# An antibody Fv against a Drexlerviridae tail fiber protein

The target was a Drexlerviridae tail fiber protein, or possibly one domain of it.

Target (residues named without a prefix): MRKLTRDEERFKSCLKKSKSKTIHLSTNGSQLFWYFKDVDQTGWHPETITDLIRDDLIQIRLMVGGGAGVAYYQGITWSK

Starting Fv (heavy chain H: and light chain L:, each numbered sequentially): VH: EVQLQQSGAELVRPGALVKLSCKASGFTLTNSWVHWVKQRPEQGLELIGWINIKFGLIIYDPKFQDKASITADTSSNTAYLQLSSLTSEDTAVYYCARTGGERRWYWGQGTTLTVSS VL: DIKMTQSPSSMSASLGESVTITCKASRDIGVSLSWYQQKPWKSPKTLIYYTTDLADGVPSRFSGSGSGQDYSLTISSLESDDTATYYCLQDLGQIDTFGSGTKLELK

All structures and binding outcomes here are computed predictions, with no measured affinities behind them.

## Trial 1

H:R103H, L:Y50D and L:L92Y together were strongly disfavored by the calculation, and the starting design remained the incumbent. The variant had no reliable pose, so only the original contacts could be read. In CDR-H3, H:R103 had leaned on K37 and D38 and hydrogen-bonded to the K37 backbone. L:Y50 had rested against K19 while hydrogen-bonding to D38, and L:L92 had fitted against T22 and Y72, its backbone bonded to H24. An aspartate near D38 may have been repelled, or a tyrosine crowded at L:92.

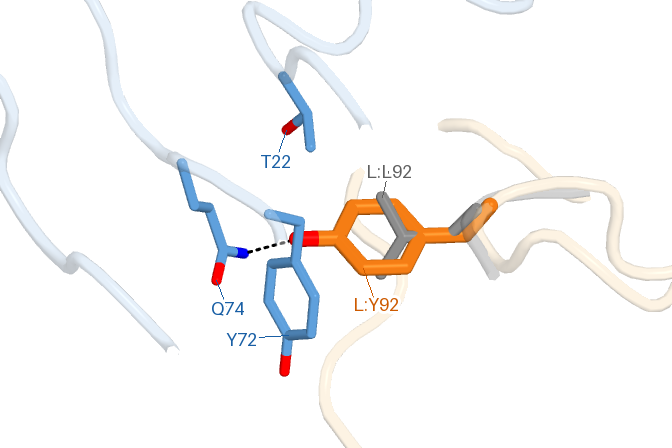
L:L92Y beside T22, Y72 and Q74, with the old side chain gray, the new one orange and target residues blue. Here and below, any dashes link polar atoms that lie close in one sampled model; a bond that most other predictions lack is treated as absent in the text.

## Trial 2

H:L57Y with H:G100E left predicted binding essentially unchanged, and the incumbent stayed. In CDR-H2, the tyrosine kept the leucine's contact with Y35 and exchanged S26 for F33. H:100 only grazed D40 as either residue. H:N31 and H:K54 picked up Q41, while hydrogen bonds from the H:F55 backbone to N28 and from L:Q94 to S26 disappeared. Gains and losses apparently balanced.

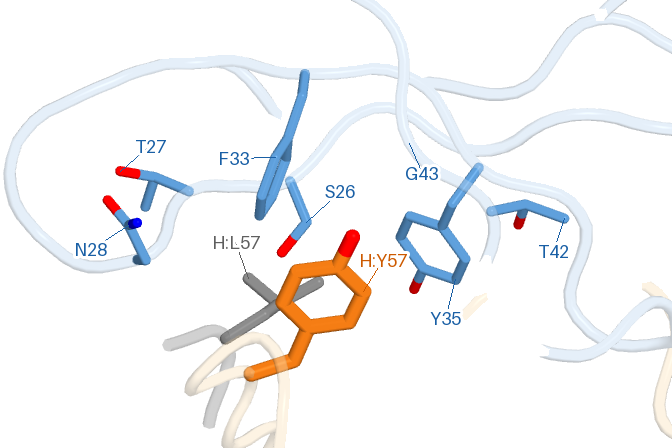
H:L57Y with nearby target residues including S26, F33 and Y35.

## Trial 3

For L:D28S, L:Y50Q, L:D53W and L:L92F, the predicted effect was strongly negative, and none was kept. The complex could not be placed with confidence. L:D28 had scarcely reached Q74, but the CDR-L2 substitutions removed both the ring lying against K19 and the L:D53 salt bridge to it. That seemed a likely cost, although an aromatic at L:92, beside T22 and Y72, was also shared with trial 1.

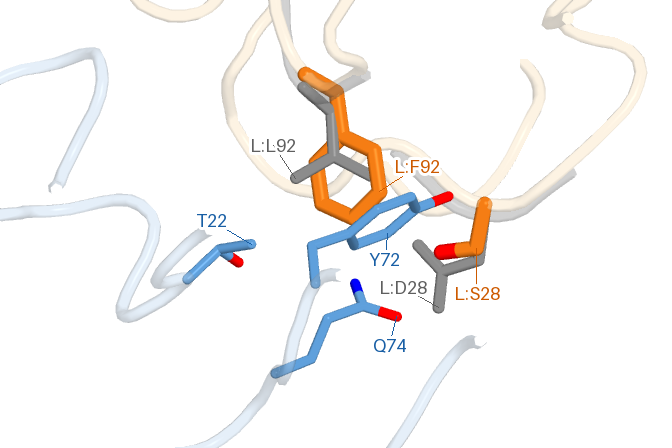
L:L92F and L:D28S, laid onto the incumbent's pose, with T22, Y72 and Q74.

## Trial 4

The calculation was indifferent to L:S32V plus L:Q94E, so the incumbent stood. Valine made fuller contact with S20 than serine had. In CDR-L3, glutamate stayed against V70 but lost the glutamine's hydrogen bond to S26, and nearby L:D91 gained a salt bridge to K37. The rearrangement brought no clear net benefit.

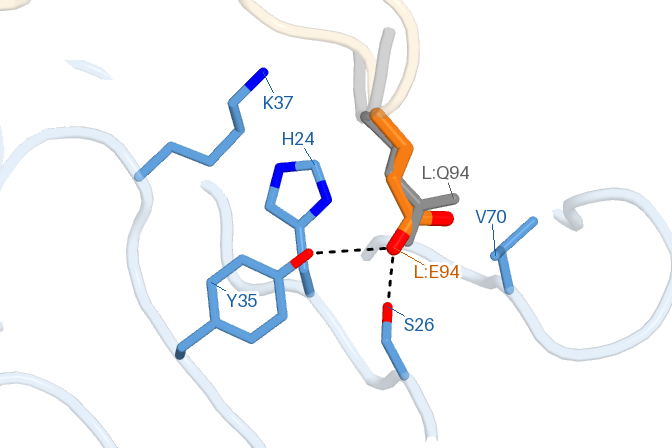
L:Q94E among H24, S26, Y35, K37 and V70.

## Trial 5

H:N31F, H:L57R, H:R98Y and L:V31L were predicted to diminish binding and were dropped. No trustworthy pose emerged. H:N31 had only brushed D40, and H:R98 had no consistent target contact, whereas H:L57 had lain on S26 and Y35, and L:V31 on K19. Arginine may have suited the uncharged surface at H:57 poorly, but an indirect effect on CDR-H3 from replacing H:R98 was also possible.

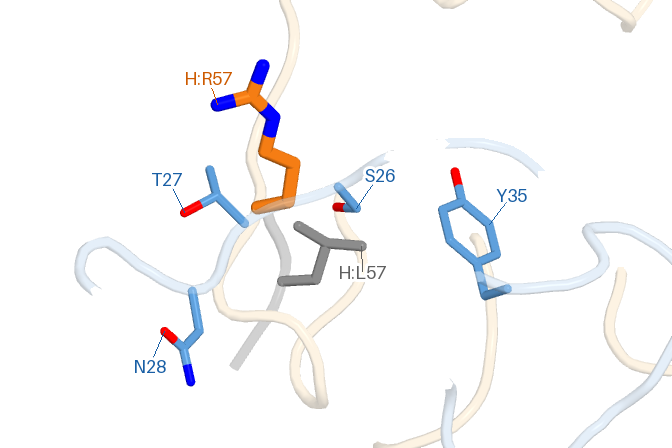
H:L57R beside S26, T27, N28 and Y35.

## Trial 6

H:F55L, L:G93T and L:Q94E were favored by the calculation and became part of a new incumbent. H:L55 retained F33 and T42 and reached Y35, giving up G43 and the backbone hydrogen bond to N28. L:T93 preserved the glycine's backbone bond to K37 and added a side chain against Y72. L:E94 kept both V70 and the bond to S26, settled against H24 and Y35, and hydrogen-bonded to Y35.

A carboxylate is a good acceptor for a tyrosine hydroxyl. Yet the same glutamate had not made that bond in trial 4, suggesting that its fit depended on the accompanying substitutions.

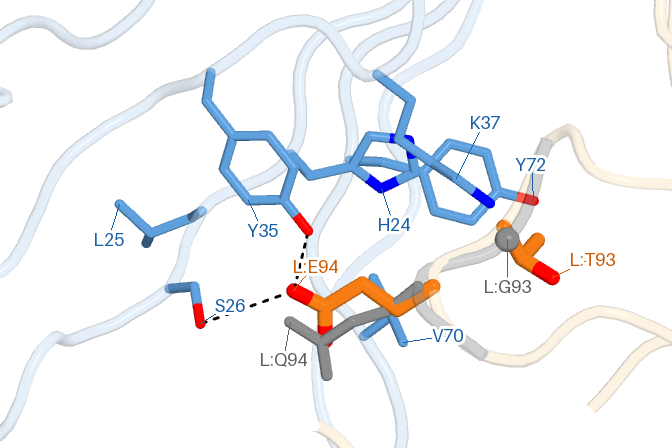
L:Q94E and L:G93T with target residues including H24, S26, Y35, K37 and Y72.

## Trial 7

Combining H:L55E with L:V31I was predicted to diminish binding sharply, and the incumbent was retained. The model found no dependable pose. H:L55 had sat against F33, Y35 and T42, where a carboxylate would probably lose water without finding a countercharge. That looked a likelier problem than one extra carbon at L:31, beside K19, although the two were not separated.

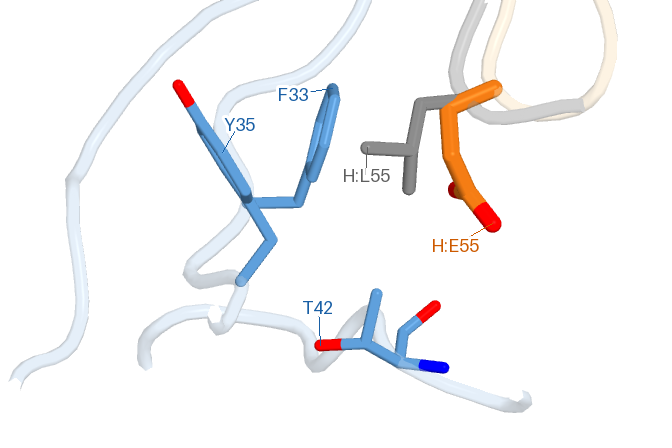
H:L55E, laid onto the incumbent's pose, with F33, Y35 and T42.

## Trial 8

The predicted effect of H:W33N with H:R103L was strongly positive, and both were carried forward. Both had bordered K37. The tryptophan in CDR-H1 had pressed against it, while the arginine, despite bonding to its backbone, had put a positive charge beside the lysine's own. Afterward H:N33 made only glancing contact with K37, H:L103 lay against D38, and H:W50 gained contact with K37.

Relief of repulsion and crowding around the lysine was a plausible explanation. Neutralizing H:103 was no guarantee, however, since the usually uncharged histidine had been part of the disfavored set in trial 1.

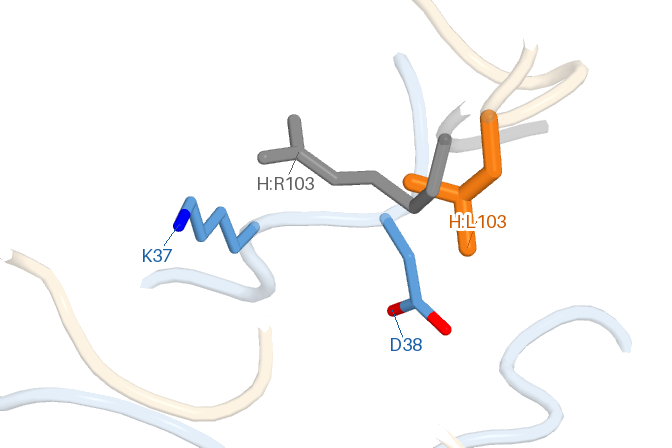
H:R103L beside K37 and D38.

## Trial 9

H:K54M, H:L57V, H:G100N and L:D28H were heavily disfavored by the calculation, leaving the incumbent in place. H:54 and H:100 remained marginal to Q41 and D40, respectively, and L:H28 gained a backbone hydrogen bond to Q74. The shorter H:V57 kept F33 but no longer reached Y35, while L:E94 lost its packing on Y35 and its bond to S26. Poorer coverage of Y35 from both chains may have driven the decline.

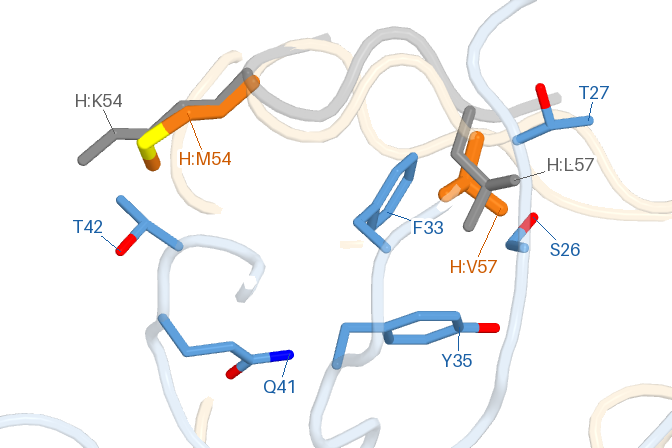
H:L57V and H:K54M with target residues including F33, Y35, Q41 and T42.

## Trial 10

H:L55Y, H:L103F and L:Y50R had a large negative predicted effect and were discarded. Without a credible pose, the cause remained uncertain. Bulky rings replaced the leucines that had fitted against F33, Y35 and T42 at H:55 and against D38 at H:103. Arginine at L:50 might have paired with D38, but it would also have put a positive charge where the tyrosine had touched K19.

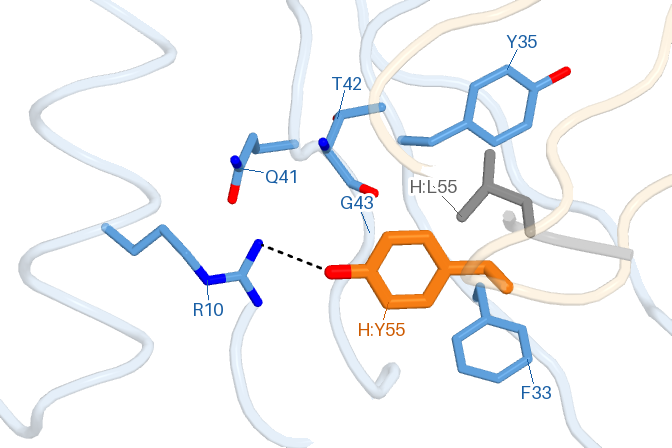
H:L55Y with target residues including F33, Y35, T42 and G43.

## Trial 11

H:E102S, L:V31I, L:S32D and L:I95L were predicted to boost binding, and this variant became the incumbent. H:E102 had made no stable contact, whereas serine formed a backbone-to-backbone hydrogen bond with D38, perhaps helped by removing a negative charge near that aspartate. In CDR-L1, L:D32 turned a faint contact with S20 into packing and a hydrogen bond, a natural pairing for a carboxylate and a hydroxyl. H:N33 also bonded to the K37 backbone, as H:W50 lost contact with that residue.

L:95 stayed clear of the target, and L:I31 lay on K19 as valine had. The isoleucine's presence here strengthened the suspicion against H:L55E in trial 7.

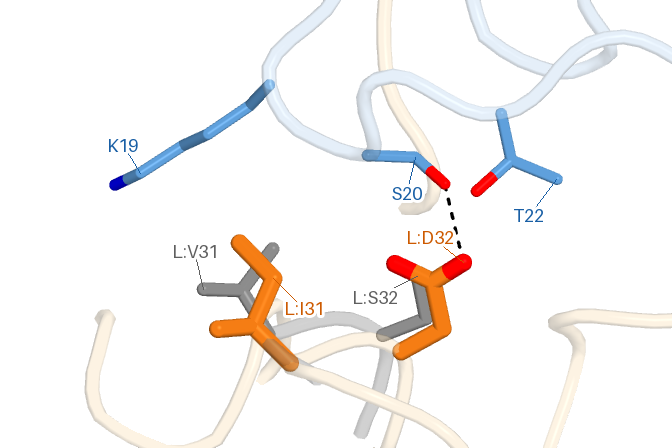
L:V31I and L:S32D beside K19, S20 and T22.

## Trial 12

The calculation disfavored H:L55W with H:S102M, and neither was adopted. Methionine preserved the backbone bond to D38. Tryptophan kept F33, reached G43 and formed hydrogen bonds involving N28 and the T42 backbone, but gave up Y35. H:N31 gained a bond to Q41, while H:N33 lost its bond to K37. The new bonds may not have repaid the losses at Y35 and K37.

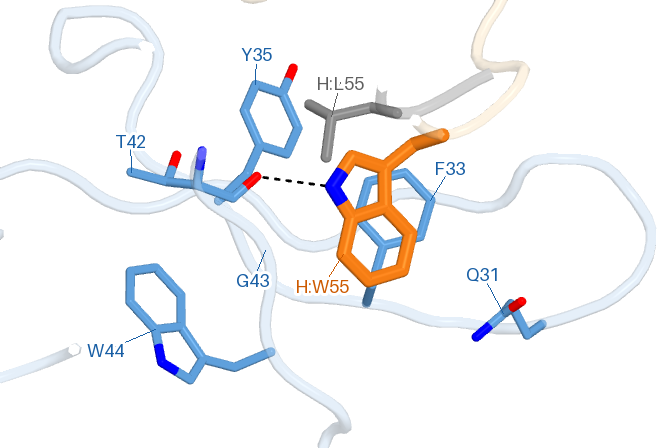
H:L55W with target residues including F33, Y35, T42 and G43.

## Trial 13

With H:L55I and L:D32A, the predicted effect was negative, so the incumbent held. Isoleucine kept F33 and Y35 and made a backbone bond to N28, but lost T42. Alanine, unable to hydrogen-bond through its side chain, let go of S20. H:K54 gained contacts with Q41 and T42 but came close to the like-charged R10. The L:D28 salt bridge to R61 also disappeared, along with packing of H:L57 on F33 and L:L92 on Q74. With losses in both chains, either substitution could have been responsible.

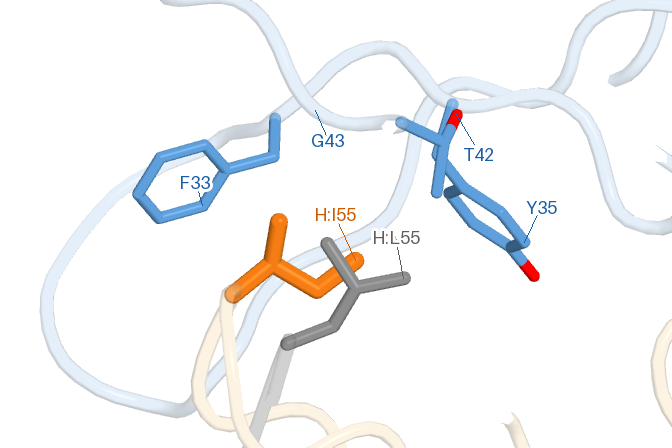
H:L55I beside F33, Y35, T42 and G43.

## Trial 14

L:R27F and L:D96Q were favored by the calculation, and both passed into the new incumbent. The arginine in CDR-L1 had hydrogen-bonded to Y72, whereas phenylalanine lay on L62 and V64, nonpolar strand residues well suited to an aromatic ring. L:Q96 gave up the aspartate's salt bridge and scarcely met K37. H:L103 packing and the L:T93 backbone bond to K37 were lost too, as was the H:G101 backbone bond to D40.

Meanwhile H:K54 formed a salt bridge with D40 and contacted T42. That pairing and the new hydrophobic contact probably outweighed the losses, though L:D96Q could have been either a help or a tolerated cost.

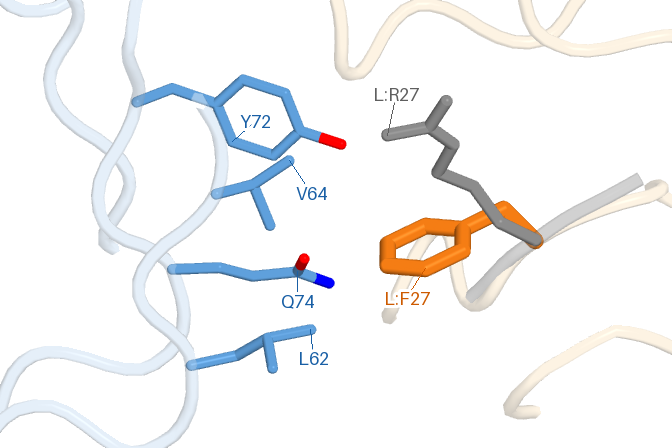
L:R27F with L62, V64, Y72 and Q74.

## Trial 15

L:D32S and L:E94Q, both returns to starting residues, were predicted to diminish binding greatly and were not kept. Serine lost the hydrogen bond to S20 and barely reached it. Glutamine still bonded to Y35 and gained S26 and V70, but no longer packed against H24 or Y35. The H:K54 salt bridge to D40 vanished, although the H:G101 and L:T93 backbone bonds returned and L:I31 reached S20. The contacts alone did not explain so large a decline, but the result suggested that at least one of the two carboxylates mattered.

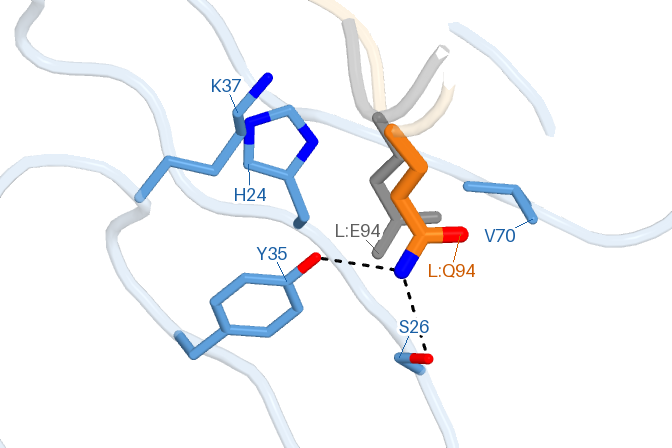
L:E94Q among H24, S26, Y35, K37 and V70.

## The final design

The trial 14 variant was the best overall, with a confidently modelled interface, and was strongly favored over the start by the calculation. It carried H:W33N, H:F55L, H:E102S, H:R103L, L:R27F, L:V31I, L:S32D, L:G93T, L:Q94E, L:I95L and L:D96Q.

Final Fv: VH: EVQLQQSGAELVRPGALVKLSCKASGFTLTNSNVHWVKQRPEQGLELIGWINIKLGLIIYDPKFQDKASITADTSSNTAYLQLSSLTSEDTAVYYCARTGGSLRWYWGQGTTLTVSS VL: DIKMTQSPSSMSASLGESVTITCKASFDIGIDLSWYQQKPWKSPKTLIYYTTDLADGVPSRFSGSGSGQDYSLTISSLESDDTATYYCLQDLTELQTFGSGTKLELK

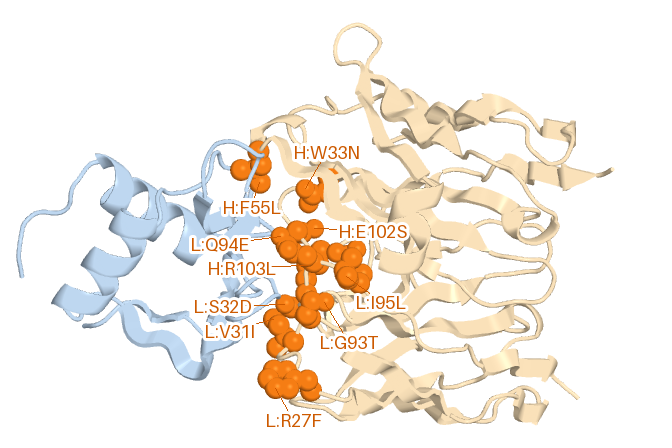
The final complex, with the target pale blue, the binder pale orange and side chains that differ from the start as orange spheres.

## What the target wants

Every substitution was tested in company, so these preferences are inferences. On the target's strands, the predictions favored close, largely nonpolar packing: leucines at H:55 and H:57 and tryptophan at H:50 around F33 and Y35, leucine at L:92 and threonine at L:93 against Y72, and phenylalanine at L:27 on L62 and V64. Glutamate at L:94 completed the coverage of Y35.

Along the loops, they favored matched polar partners. K37 took aspartate at L:91 and asparagine at H:33, with leucine at H:103 against neighboring D38. K19 took isoleucine at L:31, aspartate at L:53 and tyrosine at L:50, which also bonded to D38. Aspartate at L:32 met S20, and lysine at H:54 met D40. Beyond the loops, aspartate at L:28 paired with R61.

The predictions argued against positive charge beside K37, charged or bulky replacements at H:55, arginine or valine at H:57, aromatics at L:92, and giving up L:Y50 or L:D32. New hydrogen bonds alone were a poor guide, since they appeared in disfavored variants that had loosened their packing on Y35.